Q: The target is a bacterial Fido domain-containing protein, and the binder is a minibinder.

Target sequence: MTQQTDDPTGSQKKPDSLKRQLELARFDRALEVSESMASRRVLLTTTELGRLNNILTGRNEDPWRQAPVTITLPSGASETLALMSDPLVTTREKLHHATELAESGAVIDAAVDVYAGLVLAHVFEDANRRTAVLAAHYFLHRYGVPVSGIALHEIGLGDLREEGQTELLRETIRQMAKFATRQRS

Starting binder: DDDDDDEDEAFRYFFRIFKRQFRRHGDDEDIFFRRLWFFYRHMFPRHARRFRKRFRKRFDDDDDDDDFF

Predicted starting complex, target first:
Amino acid sequence: MTQQTDDPTGSQKKPDSLKRQLELARFDRALEVSESMASRRVLLTTTELGRLNNILTGRNEDPWRQAPVTITLPSGASETLALMSDPLVTTREKLHHATELAESGAVIDAAVDVYAGLVLAHVFEDANRRTAVLAAHYFLHRYGVPVSGIALHEIGLGDLREEGQTELLRETIRQMAKFATRQRS
Amino acid sequence: DDDDDDEDEAFRYFFRIFKRQFRRHGDDEDIFFRRLWFFYRHMFPRHARRFRKRFRKRFDDDDDDDDFF
Repeated sequence: MTQQTDDPTGSQKKPDSLKRQLELARFDRALEVSESMASRRVLLTTTELGRLNNILTGRNEDPWRQAPVTITLPSGASETLALMSDPLVTTREKLHHATELAESGAVIDAAVDVYAGLVLAHVFEDANRRTAVLAAHYFLHRYGVPVSGIALHEIGLGDLREEGQTELLRETIRQMAKFATRQRS
Repeated sequence: DDDDDDEDEAFRYFFRIFKRQFRRHGDDEDIFFRRLWFFYRHMFPRHARRFRKRFRKRFDDDDDDDDFF
């Protein structure tokens, strides 16, 4: 065998599998809560979303962003996001709008809109993308679109800070819903 | 579950999406294939075993290194 596909990395900076396992376990716990809420048709409020964020981060403190934050872009560069005036009000408005969309039958649009709204506003101190995935999945699950929350997390929906990412998000969720429906036969 | 053309179509579509997203995140190939496996396992649970065989050299979760190359 002339190929060494298993270990050409040189073991420099391999991501820690234990860290990934912990993050996935926390996501699974938060997803279980979110799916229970969706199945029981419990409204996804800012209080509940904050609780999901705390499960994701392992914290029991106020999850809402209170200061400017520095994020790492895909290029490796850093960007500082200014303090927003009221992340709680912003989040409430995004959840309300997504609820109206989903109630009108535009379920995929609700999932896309709440994901984009939360990620772009960066309303939490941490875990903004993972929390946005849970919110998007809540609407999909509650309104009968059978996309797996784990799959939605693993495909990596991104931070929407590059050209074309919002279009990719919408098409990705649409395709996941399409194939998930075919698999339920 | 015998419609392999639809399954191959889905695999090609999501594989391309995965590549785009993982390259942007800087993940190495081992992480990329494990995430793809978890994605496919949960999106297409009926067919996951077949796809695991395609990625066996990258996805041996039970300390089996069956490298066919």

A: All structures and binding outcomes here are computational predictions, and none has been measured.

Q: In the first trial, does the binder swap Ala10→Ile strengthen its hold on the target?

A: Yes, predicted binding strengthens, and this design becomes the parent. Position 10, in the binder's first helix, touches the target's Phe179 either way, but isoleucine offers the ring more nonpolar surface, which probably helps. The binder also resettles, bringing its Tyr13 against Phe179 and its Met43 against the target's Val147 and Ser148.

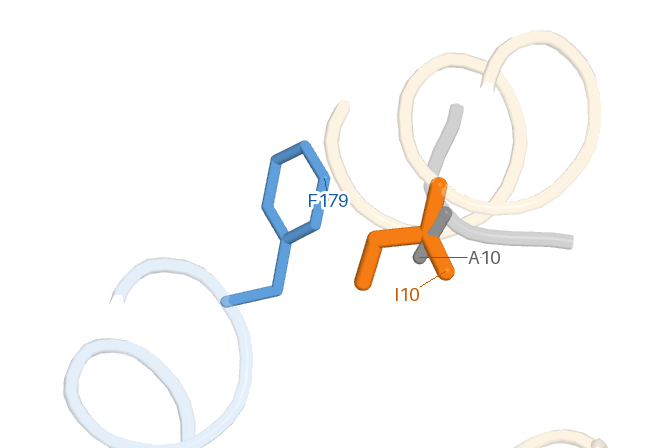
Ala10→Ile beside the target's Phe179, with the old side chain gray, the new one orange and target residues blue. These views use one predicted model apiece and draw its polar contacts as dashes; a bond that most other predictions lack is treated as absent in the text.

Q: True or false: Phe38→Arg, His47→Phe and Asp64→Pro together strengthen binding.

A: True, modelled binding improves, and all three join the parent. In the second helix, Phe38 lies against the target's Ile150 and Glu154; arginine instead reaches the target's Leu24 and forms a salt bridge with Glu154, a plausible gain. In the following loop, Phe47 keeps histidine's contact with the target's Gln183 but loses its hydrogen bond. Position 64 has no lasting contact. The binder also moves, and no single swap can take the credit.

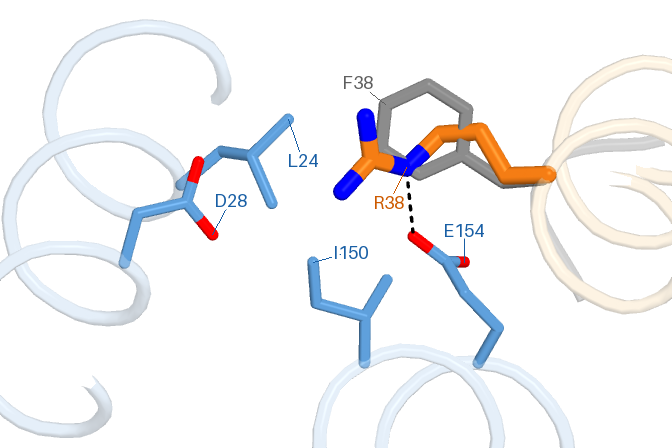
Phe38→Arg with the target's Leu24, Ile150 and Glu154.

Q: Would you keep a Phe18→Thr variant or drop it?

A: Drop it; predicted binding suffers badly. The first-helix phenylalanine covers the target's Glu154 and Ile155, whereas threonine only grazes Ile155, and the binder shifts. A small polar side chain apparently cannot replace the ring's broad surface.

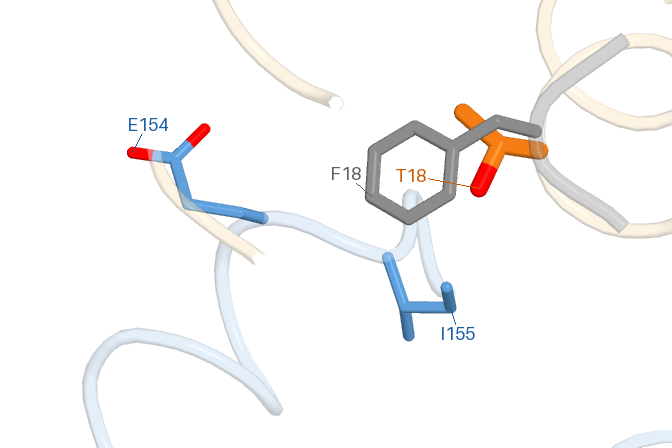
Phe18→Thr with the target's Glu154 and Ile155.

Q: What consequence do Asp6→Leu, Gln21→Glu and Met43→Gln have for binding?

A: Computed binding becomes stronger, making this the new parent. In the first helix, Asp6 hardly reaches the target's Arg182, while leucine rests against both Arg182 and Phe179. Position 21 trades a hydrogen bond to the backbone of the target's Gly156 for contact with Leu157. In the second helix, Gln43 keeps methionine's packing with the target's Val147, Ala151 and Met176 and adds hydrogen bonds to the backbone of Pro146, Ser148 and Met176. Its amide seems well suited to those backbone groups, though the swaps come together and the binder repositions.

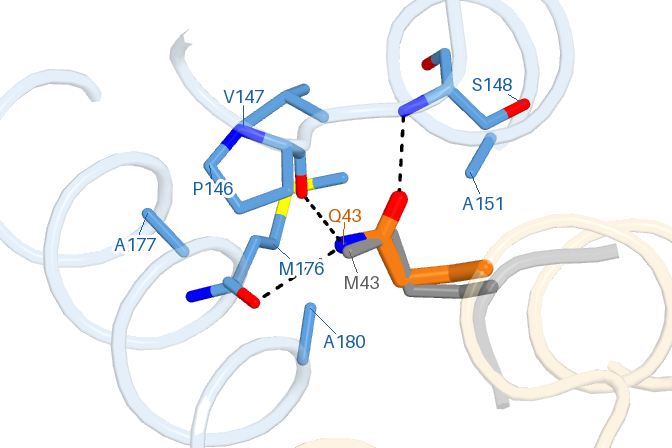
Met43→Gln among the target's Pro146, Val147, Ser148, Ala151 and Met176.

Q: Evaluate Tyr13→Phe with Asp28→Ser and Asp65→Val: better binder, worse binder, or equivalent?

A: About equivalent in the prediction, so the parent stays. Phe13 meets the target's Gln175 and Phe179 just as tyrosine does, suggesting the hydroxyl is dispensable. Binder loop positions 28 and 65 have no persistent target contact before or after.

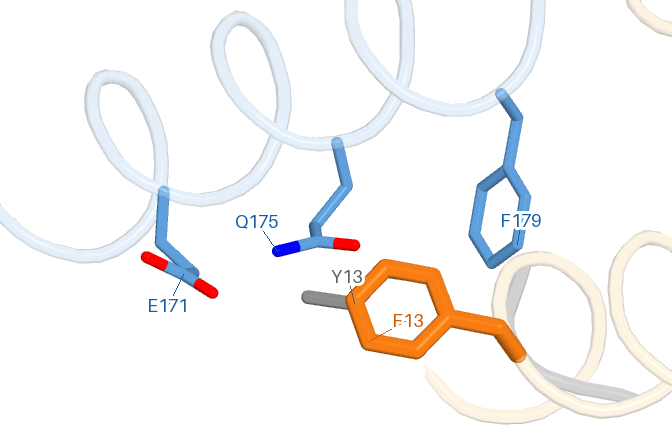
Tyr13→Phe with the target's Gln175 and Phe179.

Q: If Phe14→His, Ile17→Asn and Phe39→Ile were the only differences from the parent, would binding remain the same?

A: No, it is predicted to fall sharply, and the variant is discarded. In the parent, Phe14 contacts the target's Gln175, Met176 and Phe179, Ile17 its Ile155 and Thr172, and Phe39 its Ala151, Ile155 and Met176. The variant cannot be placed reliably, so its contacts are unknown. Making this hydrophobic cluster smaller and more polar probably undermines the interface.

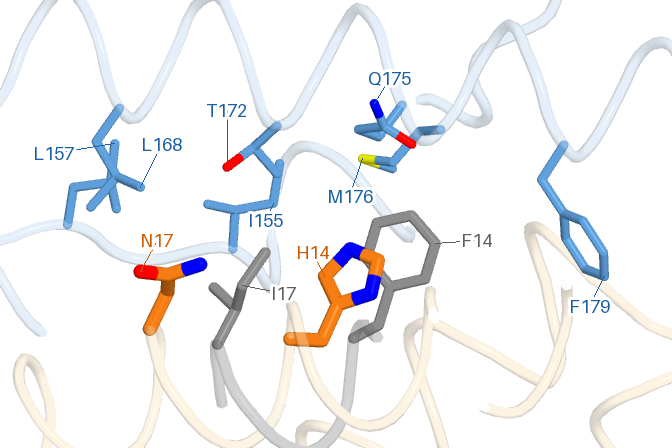
Phe14→His and Ile17→Asn with the target's Ile155, Thr172, Gln175, Met176 and Phe179.

Q: Do Phe18→Met, Phe39→Thr and His42→Met strengthen the binder's hold?

A: No, modelled binding gets weaker, so the parent stands. Met18 retains the target's Ile155 but loses Glu154. Thr39, in the second helix, merely brushes Ala151, Glu154 and Ile155, giving up phenylalanine's contact with Met176. Met42 meets the target's Ile150 as histidine does. The missing aromatic bulk is the likeliest cause.

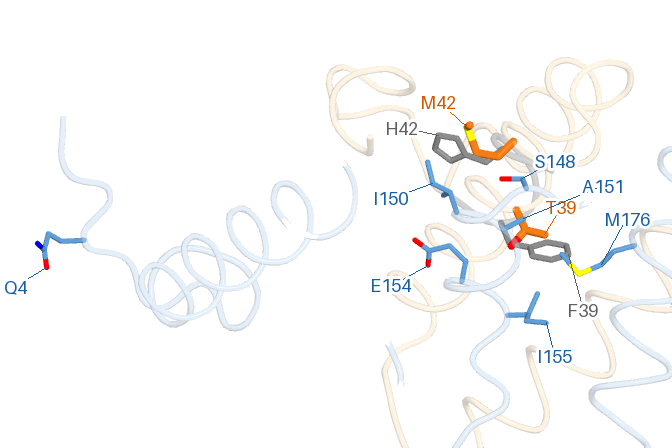
Phe39→Thr and His42→Met with the target's Ile150, Ala151, Glu154, Ile155 and Met176.

Q: True or false: Phe14→Trp, Arg35→Leu and Phe39→Ala strengthen binding.

A: False; predicted binding gets much weaker, and none is kept. No trustworthy arrangement of the complex emerges. Leucine cannot make the side-chain hydrogen bond that the parent's Arg35 gives the backbone of the target's Glu154, alanine removes the ring beside Ile155 and Met176, and tryptophan may crowd the space near Phe179. Their shares of the loss cannot be separated.

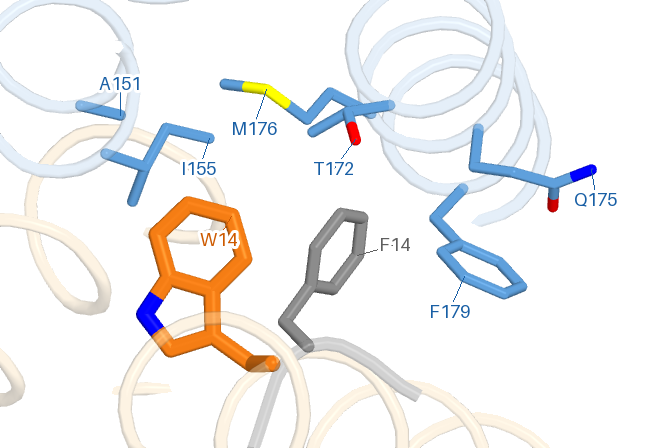
Phe14→Trp with the target's Ile155, Gln175, Met176 and Phe179.

Q: Would you keep or drop Glu9→Trp?

A: Drop it; computed binding suffers. The first-helix glutamate touches the target's Phe179 and forms a salt bridge with Arg182. Tryptophan preserves only the Phe179 contact, so the charge pair appears to be worth more than extra hydrophobic bulk here.

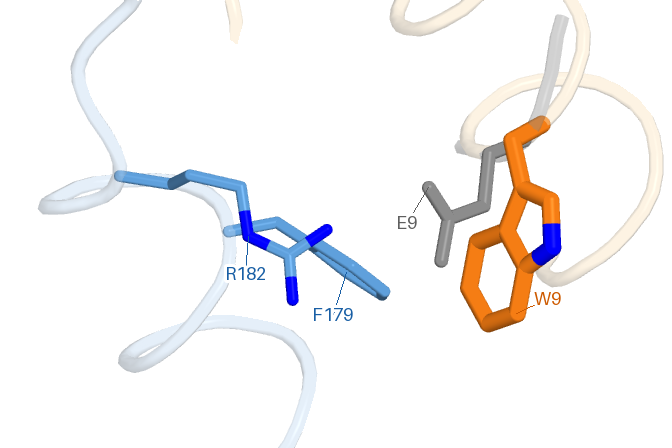
Glu9→Trp with the target's Phe179 and Arg182.

Q: What do Leu6→Lys, Phe18→Thr and Arg20→Ile do to binding?

A: It becomes far weaker in the prediction, and the parent is retained. Lys6 gives up leucine's packing and puts a positive charge near the target's Arg182. Thr18 again only skims the target's Ile155, and Ile20 loses arginine's faint contact with the target's Leu168. Phe18→Thr alone is very costly in an earlier parent, so any added penalty from repulsion is uncertain.

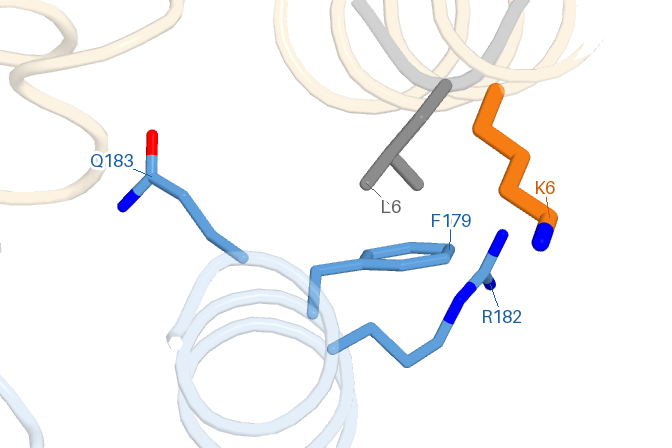
Leu6→Lys with the target's Phe179 and Arg182.

Q: Are Arg20→Tyr, Arg34→Asn and Phe59→Leu together better, worse or equivalent?

A: Roughly equivalent as modelled, so they are not adopted. Tyr20 sits more fully against the target's Leu168. In the second helix, position 34 exchanges contact with the target's Thr9 for a hydrogen bond to the target's Arg20. In the third, Leu59 lets go of the target's Pro8 and Thr9. These changes may offset each other or simply matter little.

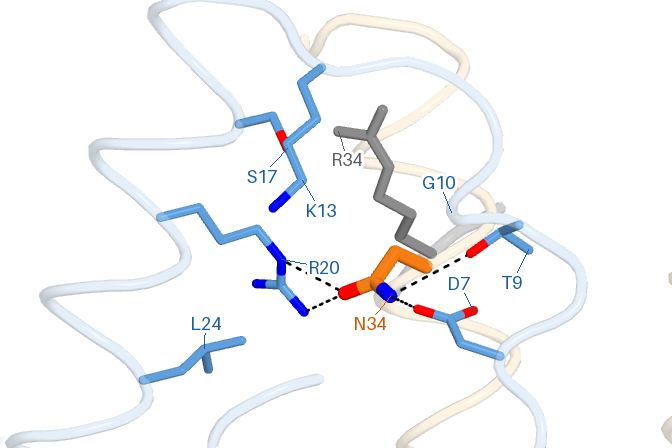
Arg34→Asn with the target's Thr9 and Arg20.

Q: If His25→Arg were the only difference from the parent, would binding remain the same?

A: Yes, predicted binding is about the same, and the parent stays. The first-helix histidine has no regular partner, while arginine hydrogen-bonds to the backbone of the target's Gly156. Meanwhile the binder's Arg38 loses the target's Leu24. An extra hydrogen bond evidently does not guarantee a gain.

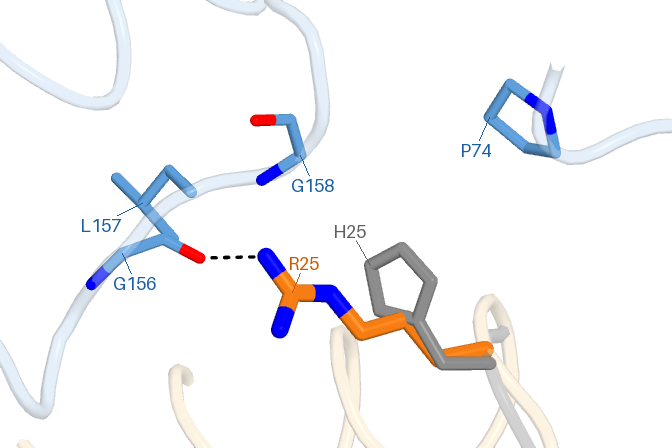
His25→Arg with the target's Gly156 and Leu157.

Q: Does Asp67→Tyr strengthen binding?

A: No, computed binding stays roughly where it is, so Asp67 remains. Neither residue holds a contact from the binder's tail. The neighboring Phe68 picks up the target's Gln21, without apparent benefit.

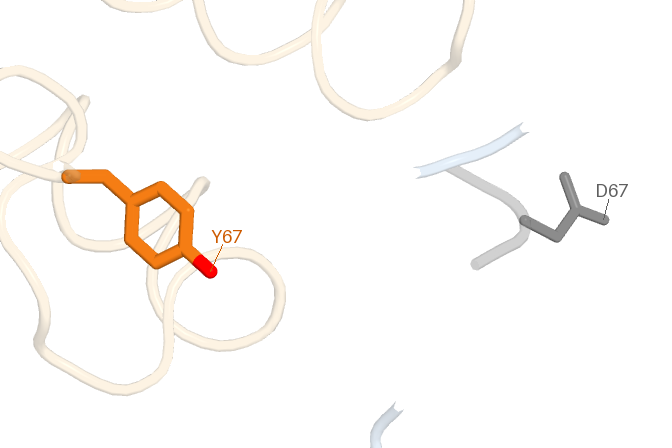
Asp67→Tyr, with the old binder overlaid on the new pose and no target residue near enough to draw.

Q: True or false: Phe59→Leu by itself strengthens binding.

A: False; predicted binding is essentially unchanged, and the parent keeps Phe59. Leucine again loses the ring's contact with the target's Pro8 and Thr9, which suggests that this contact with a loop near the target's N-terminus contributes little.

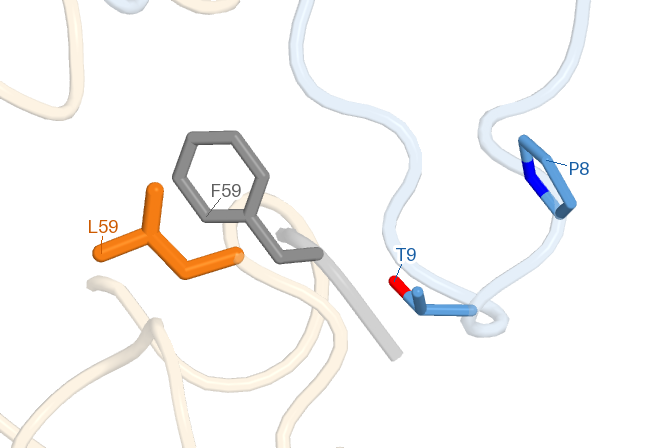
Phe59→Leu with the target's Pro8 and Thr9.

Q: Would you keep or drop Tyr13→Gly?

A: Drop it; modelled binding weakens. Glycine abandons tyrosine's contacts with the target's Gln175 and Phe179. The binder shifts, and its Ile17 comes away from the target's Ile155. Since phenylalanine is tolerated here, the ring is probably what matters, though glycine may also loosen the helix.

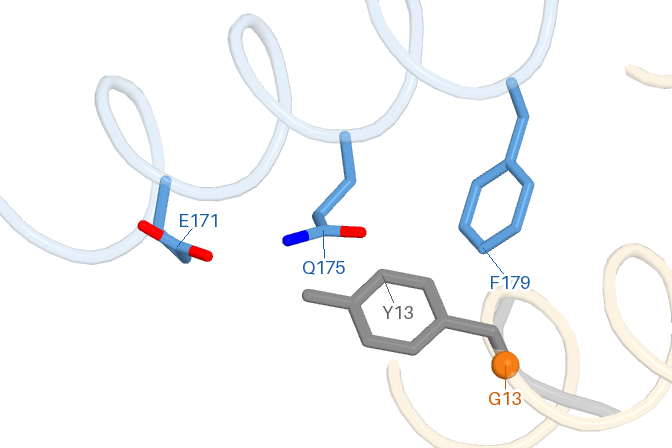
Tyr13→Gly with the target's Gln175 and Phe179.

Q: What consequence does Asp65→Val have on its own?

A: Practically none is predicted, so the parent is unchanged. Neither side chain engages the target consistently from this tail position. Contacts change elsewhere, including a new salt bridge from the binder's Arg34 to the target's Asp16, but bring no net gain.

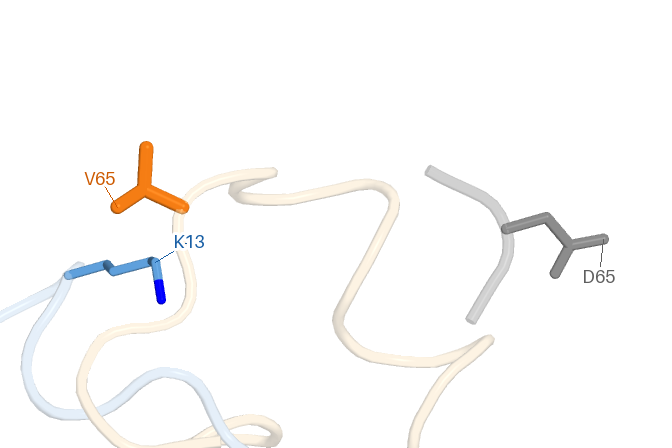
Asp65→Val near the target's Lys13, with the old binder overlaid on the new pose.

Q: Evaluate Leu6→Ile, Tyr13→Leu and Arg46→Asn: better, worse or equivalent?

A: A worse binder by prediction, so it is set aside. Ile6 still meets the target's Phe179 and Arg182, and Leu13 its Gln175 and Phe179. In the loop after the second helix, however, Asn46 loses arginine's hydrogen bonds with the target's Gln183 and scarcely touches it. The binder's Phe14 also parts from Phe179. Either loss could contribute.

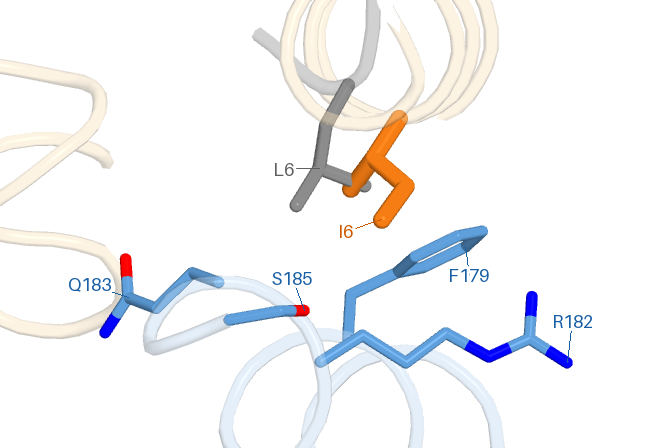
Leu6→Ile with the target's Phe179 and Arg182.

Q: If only Ile10→Lys, Phe14→Ile and Ile17→Met separated a variant from the parent, would binding stay the same?

A: No, it is expected to decrease greatly. Lys10 still touches the target's Phe179, and Met17 keeps Ile155 while trading Thr172 for Leu168. But Ile14 loses the target's Gln175, Met176 and Phe179, just grazing Ile155, and the binder moves. Removing that central ring is the leading suspect, although no trial changes it alone.

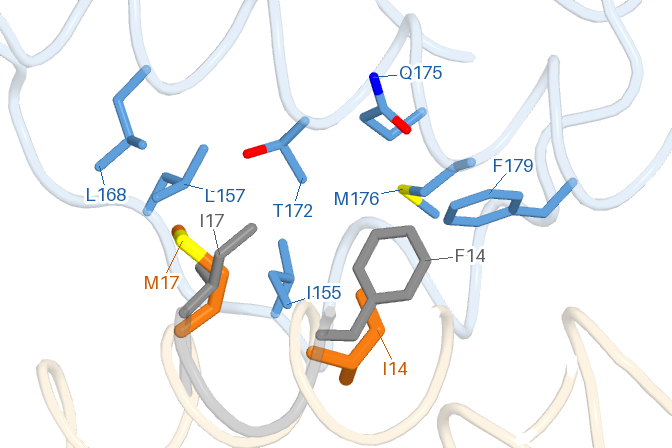
Phe14→Ile and Ile17→Met with the target's Ile155, Leu168, Thr172, Gln175, Met176 and Phe179.

Q: Which design comes out best overall?

A: The parent from the fourth trial, carrying Asp6→Leu, Ala10→Ile, Gln21→Glu, Phe38→Arg, Met43→Gln, His47→Phe and Asp64→Pro. It is predicted to bind far better than the start, with a confidently modelled interface.

Final binder: DDDDDLEDEIFRYFFRIFKREFRRHGDDEDIFFRRLWRFYRHQFPRFARRFRKRFRKRFDDDDPDDDFF

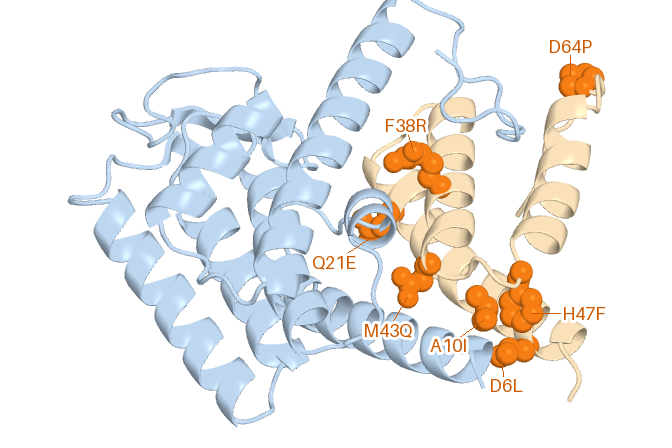
The final complex, with the target pale blue, the binder pale orange and side chains that differ from the start as orange spheres.

Q: What does this target want from a binder?

A: The predictions favor broad hydrophobic coverage of the target's Ala151, Ile155, Met176 and Phe179. On the binder, that means phenylalanines at 14, 18 and 39, an aromatic ring at 13, and aliphatic side chains at 6, 10 and 17. Single swaps support positions 10, 13 and 18; the others rest on combined changes.

Around this core, they favor matched polar partners: binder Glu9 for the target's Arg182, Arg35 and Arg38 for its Glu154, Gln43 for the backbone around its Ser148, and Arg46 for its Gln183. They argue against shrinking the core rings, making the core polar, removing the acid at 9 and, less certainly, placing positive charge near the target's Arg182. The swaps tried at binder positions 25, 59, 65 and 67 make little predicted difference.